# Side-chain changes in a minibinder against a Schleiferilactobacillus LXG domain-containing protein

Target sequence: MVKAQQKYLFYAKTINDVVEGITDIQEKMDPDYQQVKNAINDDTVGDIPEDKYFSIIENFTKGTNGYRDLETKLEKSTVPARLMGNHHLLVGAFKAFVAGCQAMIDSMHDDRTVDVKAFQAAEAAQDKATDDIGKYLGRVDQLV

Starting binder sequence: SEEKKEKRRKKIKKALKKIEKFAKKHAPEVYEIVKSLDEDSTIEELKKQNRKIYKVYEKAPKGGQRRSDIHLLYLFLSLLIVILELEEKQ

Predicted structure:
Amino acid sequence: MVKAQQKYLFYAKTINDVVEGITDIQEKMDPDYQQVKNAINDDTVGDIPEDKYFSIIENFTKGTNGYRDLETKLEKSTVPARLMGNHHLLVGAFKAFVAGCQAMIDSMHDDRTVDVKAFQAAEAAQDKATDDIGKYLGRVDQLV
Amino acid sequence: SEEKKEKRRKKIKKALKKIEKFAKKHAPEVYEIVKSLDEDSTIEELKKQNRKIYKVYEKAPKGGQRRSDIHLLYLFLSLLIVILELEEKQ
């Protein structure tokens, strides 16, 4: 049916837009993420200049809000009936990813210290959520 | 039709440009896989190279940004293939 085929195409295009958005945001955040990760590994977080430390938090906050906008776009998509279950799993994985991003921000304290265990747990949560997102996107290909 | 062929070529070209730009910066081994593709590539050729990307992903060390970047590139090309397949059914 033409209407059913159009729903699949719209959904695939929406998912593509979300994936493009993830990579754009990741590219903007990555240099600051690497700086913090290296500073944690070298025990030099306190050596990050004050202005830079808070600009990193602001960058991560902007990136995380961008991910929230992408989550909303995913949640508002028109979902083909056959993909509804997989879509819910995908949304759940995306929510977990966003929560991991927020947890990473929360681990960076206003007194310019980082809760390293919380930071690393947030990294692990993001990695797991990304793997789940990939799994559920792979199922979309198999279901069409 | 020639109009359908040109729209398809533009879609593939746009997607490959984004994939190649990301791969060149974040996953050079995937860039080497995808640089042979162009706007005249068939769905079968796209699938063949995407299977190579998946093998690179499987071998990448677990936990880390590089593995995630390779995974995203696999998803990019997979979504292009799905869109092209759906458009052919019309």

The site was a largely helical surface of the target. Binder helix 4 laid nonpolar side chains along target Tyr8, Ala12, Ile15, Val19, Ile22, Gly134 and Leu137, while helix 1 met a more polar edge at target Glu20, Thr23 and Glu27. All structures and shifts in binding were computed, and none was checked by experiment. Each mutant was compared with the baseline, the best design up to that point.

## Lys18Arg

Lys18Arg, in helix 1, left predicted binding about the same and was not kept. Lysine had rested against target Glu20, whereas arginine added salt bridges to target Glu20 and Asp24 and a hydrogen bond to Thr23. Losses elsewhere, including the hydrogen bond from binder Tyr57 to target Asp131, may have offset these gains.

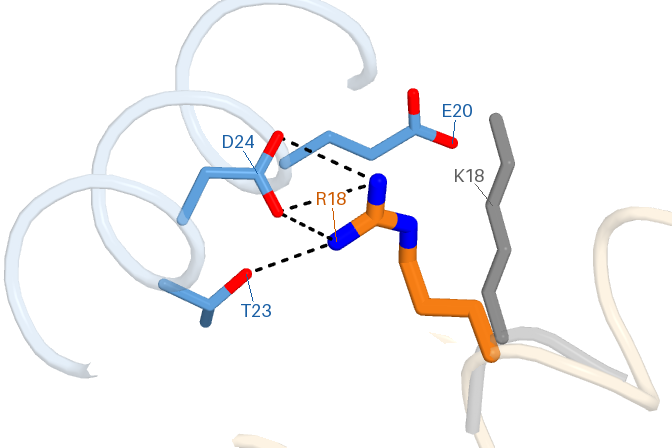
Lys18Arg is shown with the old side chain in gray, the new one in orange, and target Glu20, Thr23 and Asp24 in blue. The close-ups each come from a single predicted structure, whose polar contacts are dashed; the description keeps to bonds found in a majority of the models.

## Ser68Phe

With Ser68Phe, in helix 4, the modelled interface improved, and this mutant became the baseline. Serine had only grazed target Asp127 and Thr130, but phenylalanine settled against Thr130, probably covering surface that serine could not reach. Farther along, binder Glu87 gained a salt bridge to target Lys13.

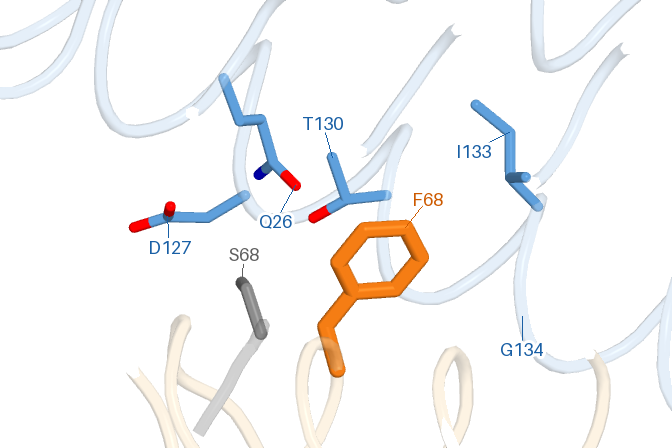
Ser68Phe is shown with target Gln26, Asp127, Thr130 and Ile133.

## Lys18Asn

The Lys18Asn mutant scored below the baseline. Lysine, which now both packed against target Glu20 and formed a salt bridge with it, gave way to a shorter, neutral side chain offering only a hydrogen bond. Together with the arginine result, this suggested that the acidic edge preferred a long, positive residue.

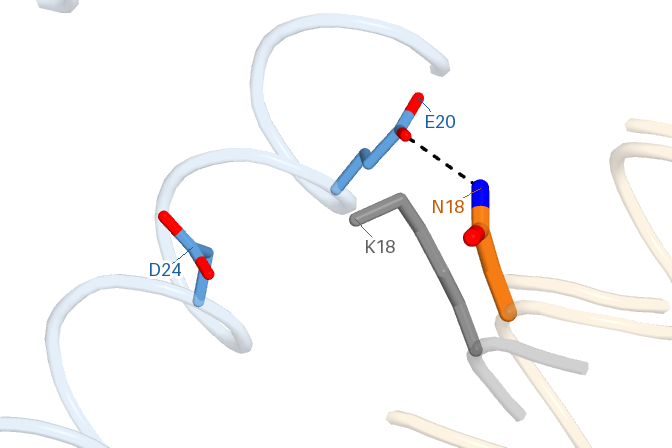
Lys18Asn is shown with target Glu20 and Asp24.

## Phe68Leu

Phe68Leu weakened predicted binding. Leucine still lay against target Thr130, although binder Ile83 lost contact with target Asn16. The smaller side chain may have filled the space less fully than the aromatic ring.

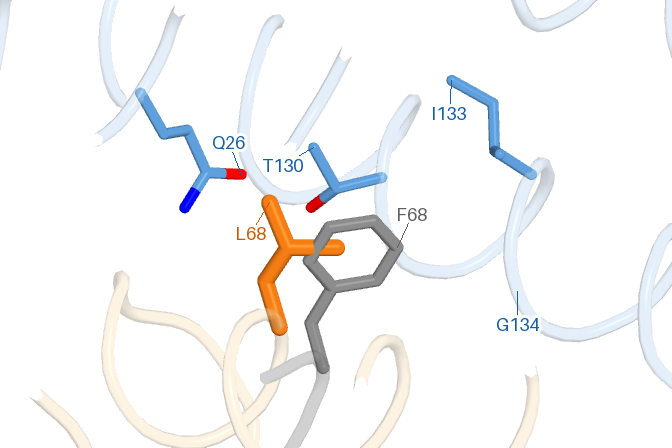
Phe68Leu is shown with target Gln26, Thr130, Ile133 and Gly134.

## Lys21Met and Leu86Arg

The mutant combining Lys21Met in helix 1 with Leu86Arg in helix 4 greatly underperformed in silico. It could not be placed reliably on the target, so its contacts were unknown. In the baseline, Lys21 had merely brushed target Glu27, while Leu86 packed against target Tyr8 and Leu9. A charge on that hydrophobic patch was a plausible cause, but neither change was tested alone.

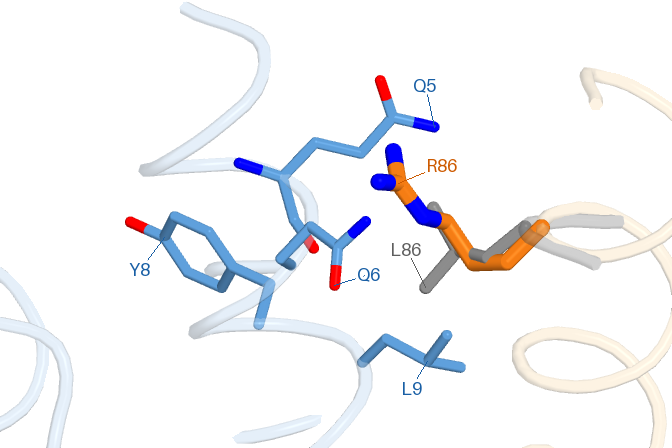
Leu86Arg is laid onto the earlier design's pose beside target Gln5, Gln6, Tyr8 and Leu9.

## Ile83Leu

The modelled interaction got weaker with Ile83Leu, in helix 4. Isoleucine had nestled among target Leu9, Ala12, Lys13 and Asn16, of which leucine retained only Lys13. Since the residues are isomers, the position of the branch probably mattered more than size or hydrophobicity.

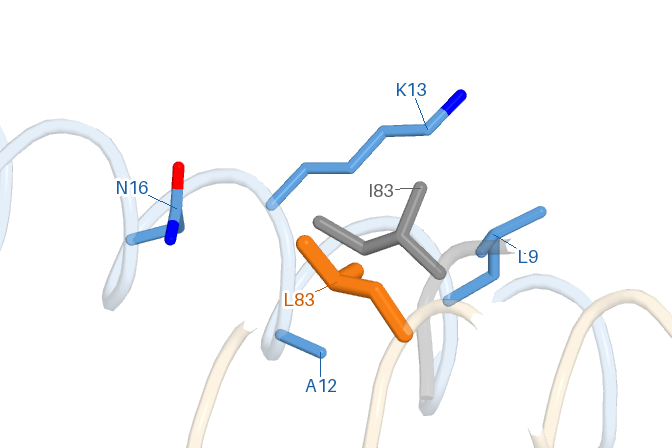
Ile83Leu is shown with target Leu9, Ala12, Lys13 and Asn16.

## Glu87Asp

Glu87Asp, near the end of helix 4, scored far below the baseline. No dependable bound arrangement emerged. Glutamate had packed against target Leu9 and formed a salt bridge with target Lys13. Aspartate carries the same charge but is one methylene shorter, so it may have lacked the necessary reach.

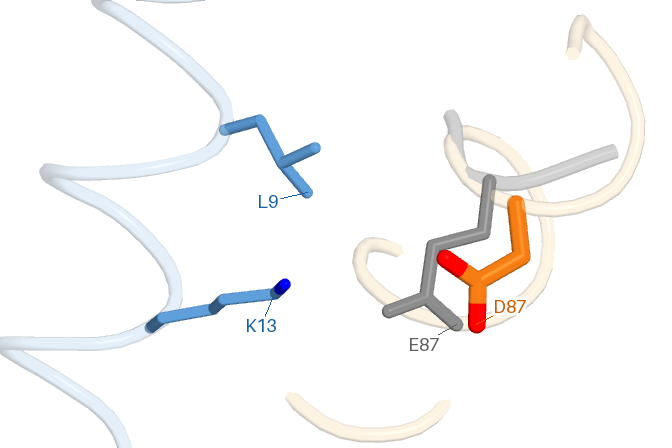
Glu87Asp is laid onto the earlier design's pose beside target Leu9 and Lys13.

## Lys13Glu and His71Phe

When the binder carried both Lys13Glu in helix 1 and His71Phe in helix 4, predicted binding was much weaker. The mutant's position on the target was uncertain. Binder Lys13 had made no consistent target contact, whereas His71 had lain against target Gly134. A larger ring might have crowded the backbone there, but its effect could not be separated from that of the charge reversal.

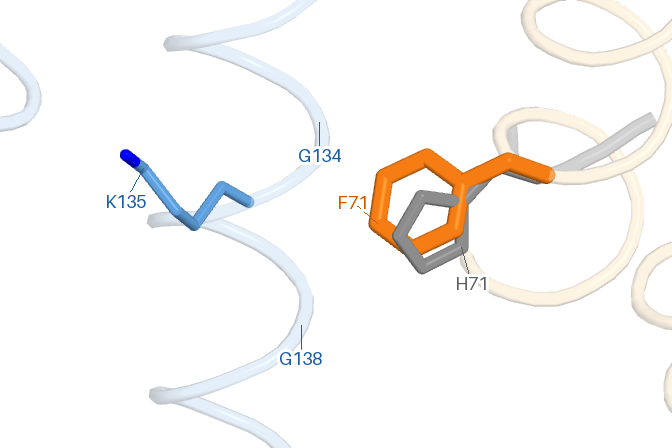
His71Phe is laid onto the earlier design's pose beside target Gly134, Lys135 and Gly138.

## Phe68Val

The Phe68Val mutant underperformed in silico. Valine preserved the contact with target Thr130, and other packing appeared, such as binder Leu75 against target Gly134, so the contacts alone did not explain the decline. As with leucine, lost bulk was a possible reason.

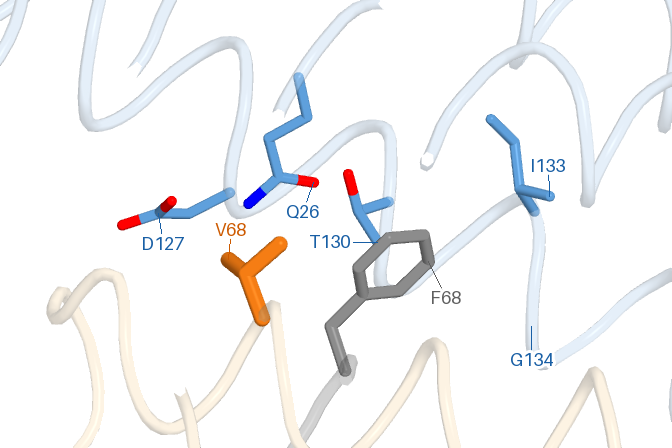
Phe68Val is shown with target Gln26, Asp127, Thr130 and Ile133.

## Lys11Arg and His71Leu

Together, Lys11Arg in helix 1 and His71Leu strengthened the modelled interaction, and both were carried forward. Arginine, like lysine before it, placed a positive charge near target Lys13. Leucine kept histidine's contact with target Gly134 and also reached Thr130. That extra nonpolar packing may have helped, although the gain could be assigned only to the pair.

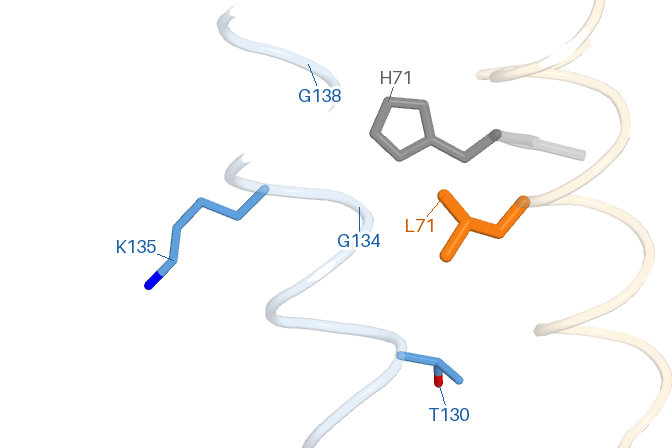
His71Leu is shown with target Thr130, Gly134, Lys135 and Gly138.

## Phe22Tyr and Leu75Val

The combination of Phe22Tyr in helix 1 and Leu75Val in helix 4 scored about level with the baseline and was not adopted. Tyrosine kept the ring's packing against target Thr23 and Glu27 and added a hydrogen bond to Gln26. Valine still touched target Leu137 but no longer reached Val19. A gain and a loss may have cancelled, or neither may have mattered much.

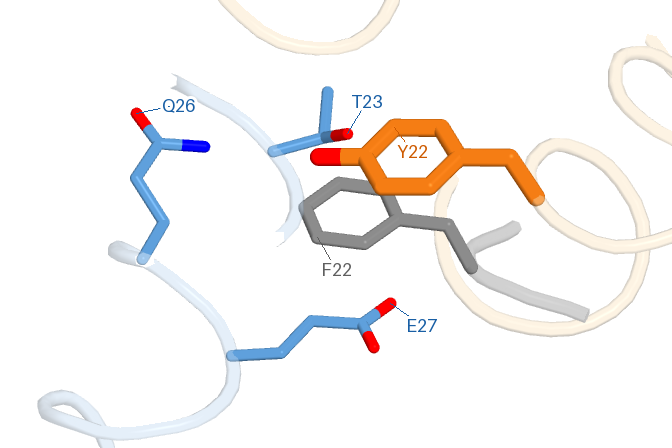
Phe22Tyr is shown with target Thr23, Gln26 and Glu27.

## Glu87Arg

With Glu87Arg, the modelled interface deteriorated sharply. No trustworthy complex was obtained. The change replaced the acidic partner of target Lys13 with a positive side chain, presumably turning attraction into repulsion. Alongside the aspartate result, this implied that both charge and length counted.

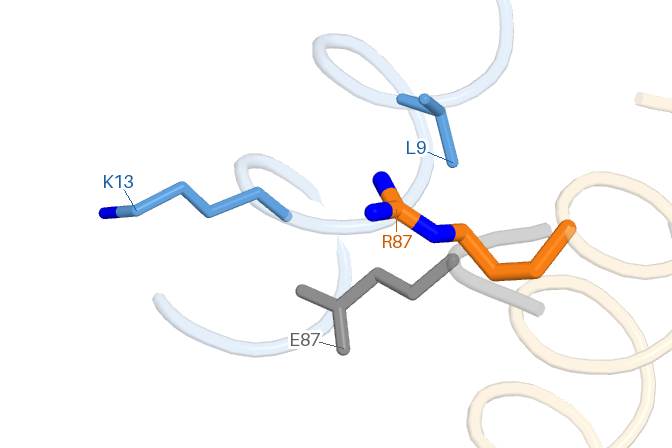
Glu87Arg is shown with target Leu9 and Lys13.

## Phe76Leu

Phe76Leu, in helix 4, made predicted binding much stronger and entered the baseline. Leucine packed against target Val19 and Glu20, just as phenylalanine had. The differences lay elsewhere: binder Phe22 met target Gln26, binder Gln65 met target Tyr33, and the backbone of binder Gly63 hydrogen-bonded to target Asp127. Some contacts disappeared, including a hydrogen bond from binder His26 to target Glu27. The smaller side chain may have let the whole binder seat more favorably.

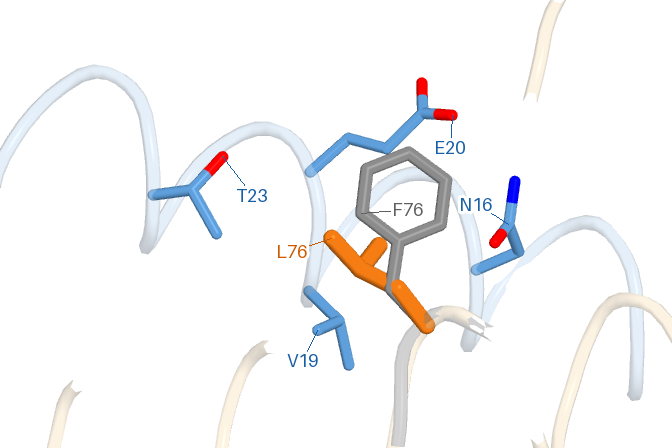
Phe76Leu is shown with target Asn16, Val19, Glu20 and Thr23.

## Leu71Tyr

The Leu71Tyr mutant scored far below the baseline. Tyrosine stayed against target Gly134 and hydrogen-bonded to the backbone there and at Gly138, but gave up leucine's packing against Thr130. The hydrogen bonds from binder Tyr57 and Gly63 to target Asp131 and Asp127 also vanished. Glycine allows a neighboring helix to approach closely, so a bulky ring here may have propped the surfaces apart.

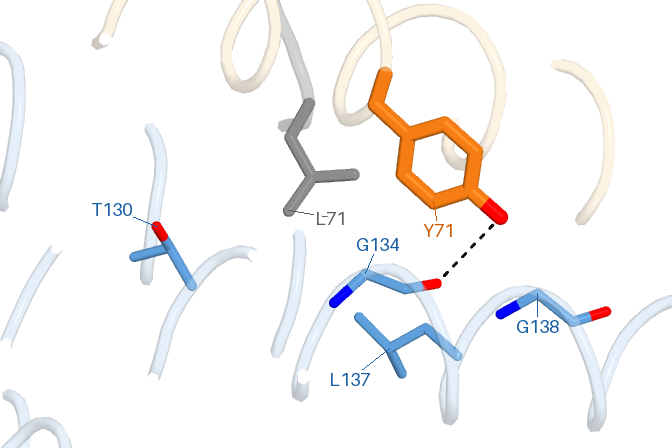
Leu71Tyr is shown with target Thr130, Gly134, Leu137 and Gly138.

## Lys89Arg

After Lys89Arg, at the tip of helix 4, the modelled interaction was essentially unchanged, and lysine was retained. Lysine had skimmed target Gln5, and arginine made similarly marginal contact with target Gln5 and Val144. The position was probably too peripheral for a conservative change to matter.

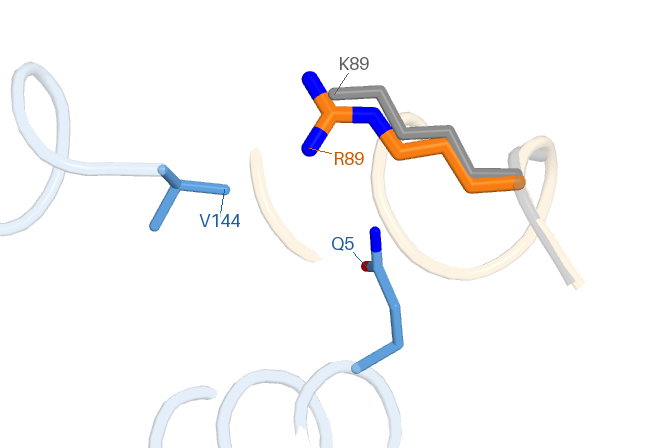
Lys89Arg is shown with target Gln5 and Val144.

## Val82Glu

Val82Glu, in helix 4, caused the modelled interface to deteriorate. Valine had packed against target Asp141 and Val144. Glutamate kept the Val144 contact but brought a negative charge close to Asp141, a likely source of repulsion. Binder Asp69 also lost its hydrogen bond and packing with target Gln26.

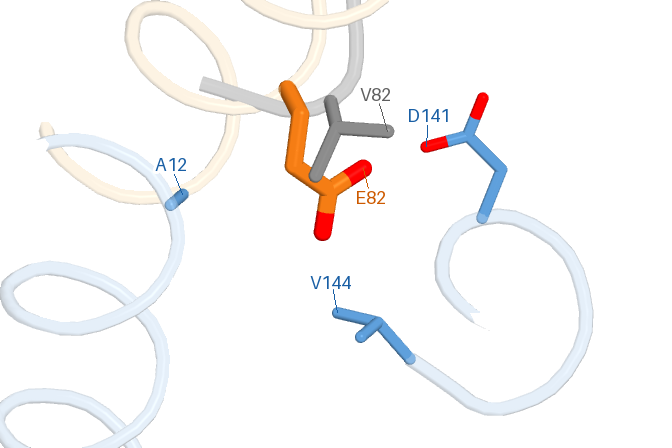
Val82Glu is shown with target Ala12, Asp141 and Val144.

## Gly64Ser

For Gly64Ser, in the loop before helix 4, predicted binding was weaker. Glycine had lightly touched target Asp127, whereas serine found no steady partner. More distant contacts were lost too, including those of binder Phe22 and His26 with target Gln26 and Asp30. The loop may have relied on backbone angles that glycine adopts more easily.

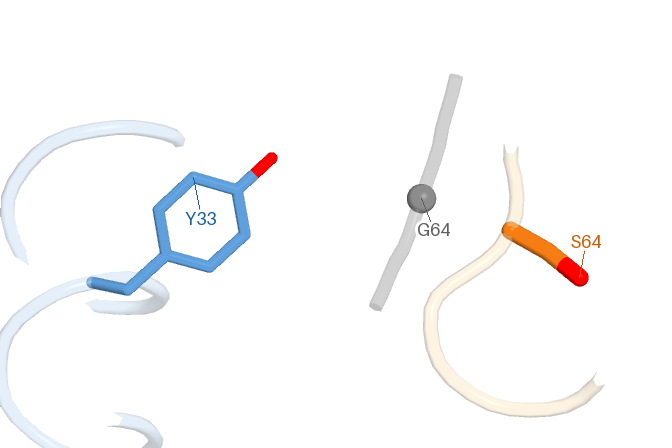
Gly64Ser is shown with target Tyr33.

## Final design

The best design was the Phe76Leu mutant, which also carried Lys11Arg, Ser68Phe and His71Leu. It far outperformed the starting binder in silico, and its interface was predicted with confidence.

Final binder sequence: SEEKKEKRRKRIKKALKKIEKFAKKHAPEVYEIVKSLDEDSTIEELKKQNRKIYKVYEKAPKGGQRRFDILLLYLLLSLLIVILELEEKQ

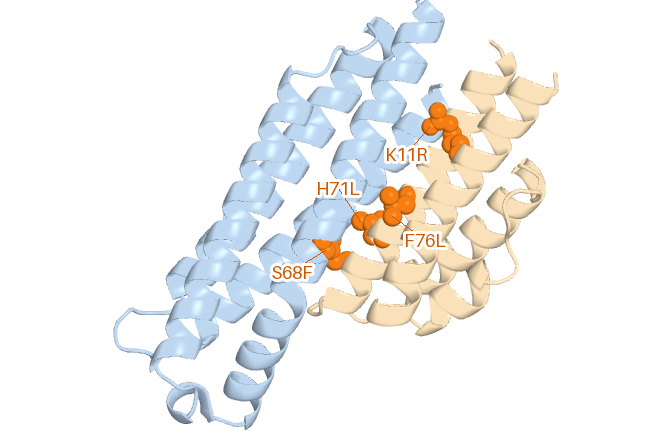
The final complex is shown with the target in pale blue, the binder in pale orange, and side chains that differ from the start as orange spheres.

## What the target wants from a binder

The predictions favored a helix 4 with a closely fitted hydrophobic face. This meant phenylalanine at binder position 68, against target Ile22, Phe97 and Thr130; leucine at 76, against target Val19 and Glu20; and isoleucine at 83, among target Leu9, Ala12, Lys13 and Asn16. Leucine was preferred to tyrosine at binder position 71, and valine to glutamate at 82. Binder leucines 72, 75, 79 and 86 completed the face, although none was varied alone.

Around this core, the models favored glutamate at binder position 87 opposite target Lys13, a long positive side chain at 18 near target Glu20 and Asp24, and glycine at 64 in the loop. They disfavored smaller side chains at binder position 68, aromatic bulk at 71 or 76, a negative charge beside target Asp141, and a shortened or reversed charge at 87. Extra hydrogen bonds or salt bridges did not strengthen predicted binding in mutants that also gave up existing packing, with the exception of Ser68Phe, which added a large nonpolar contact as well.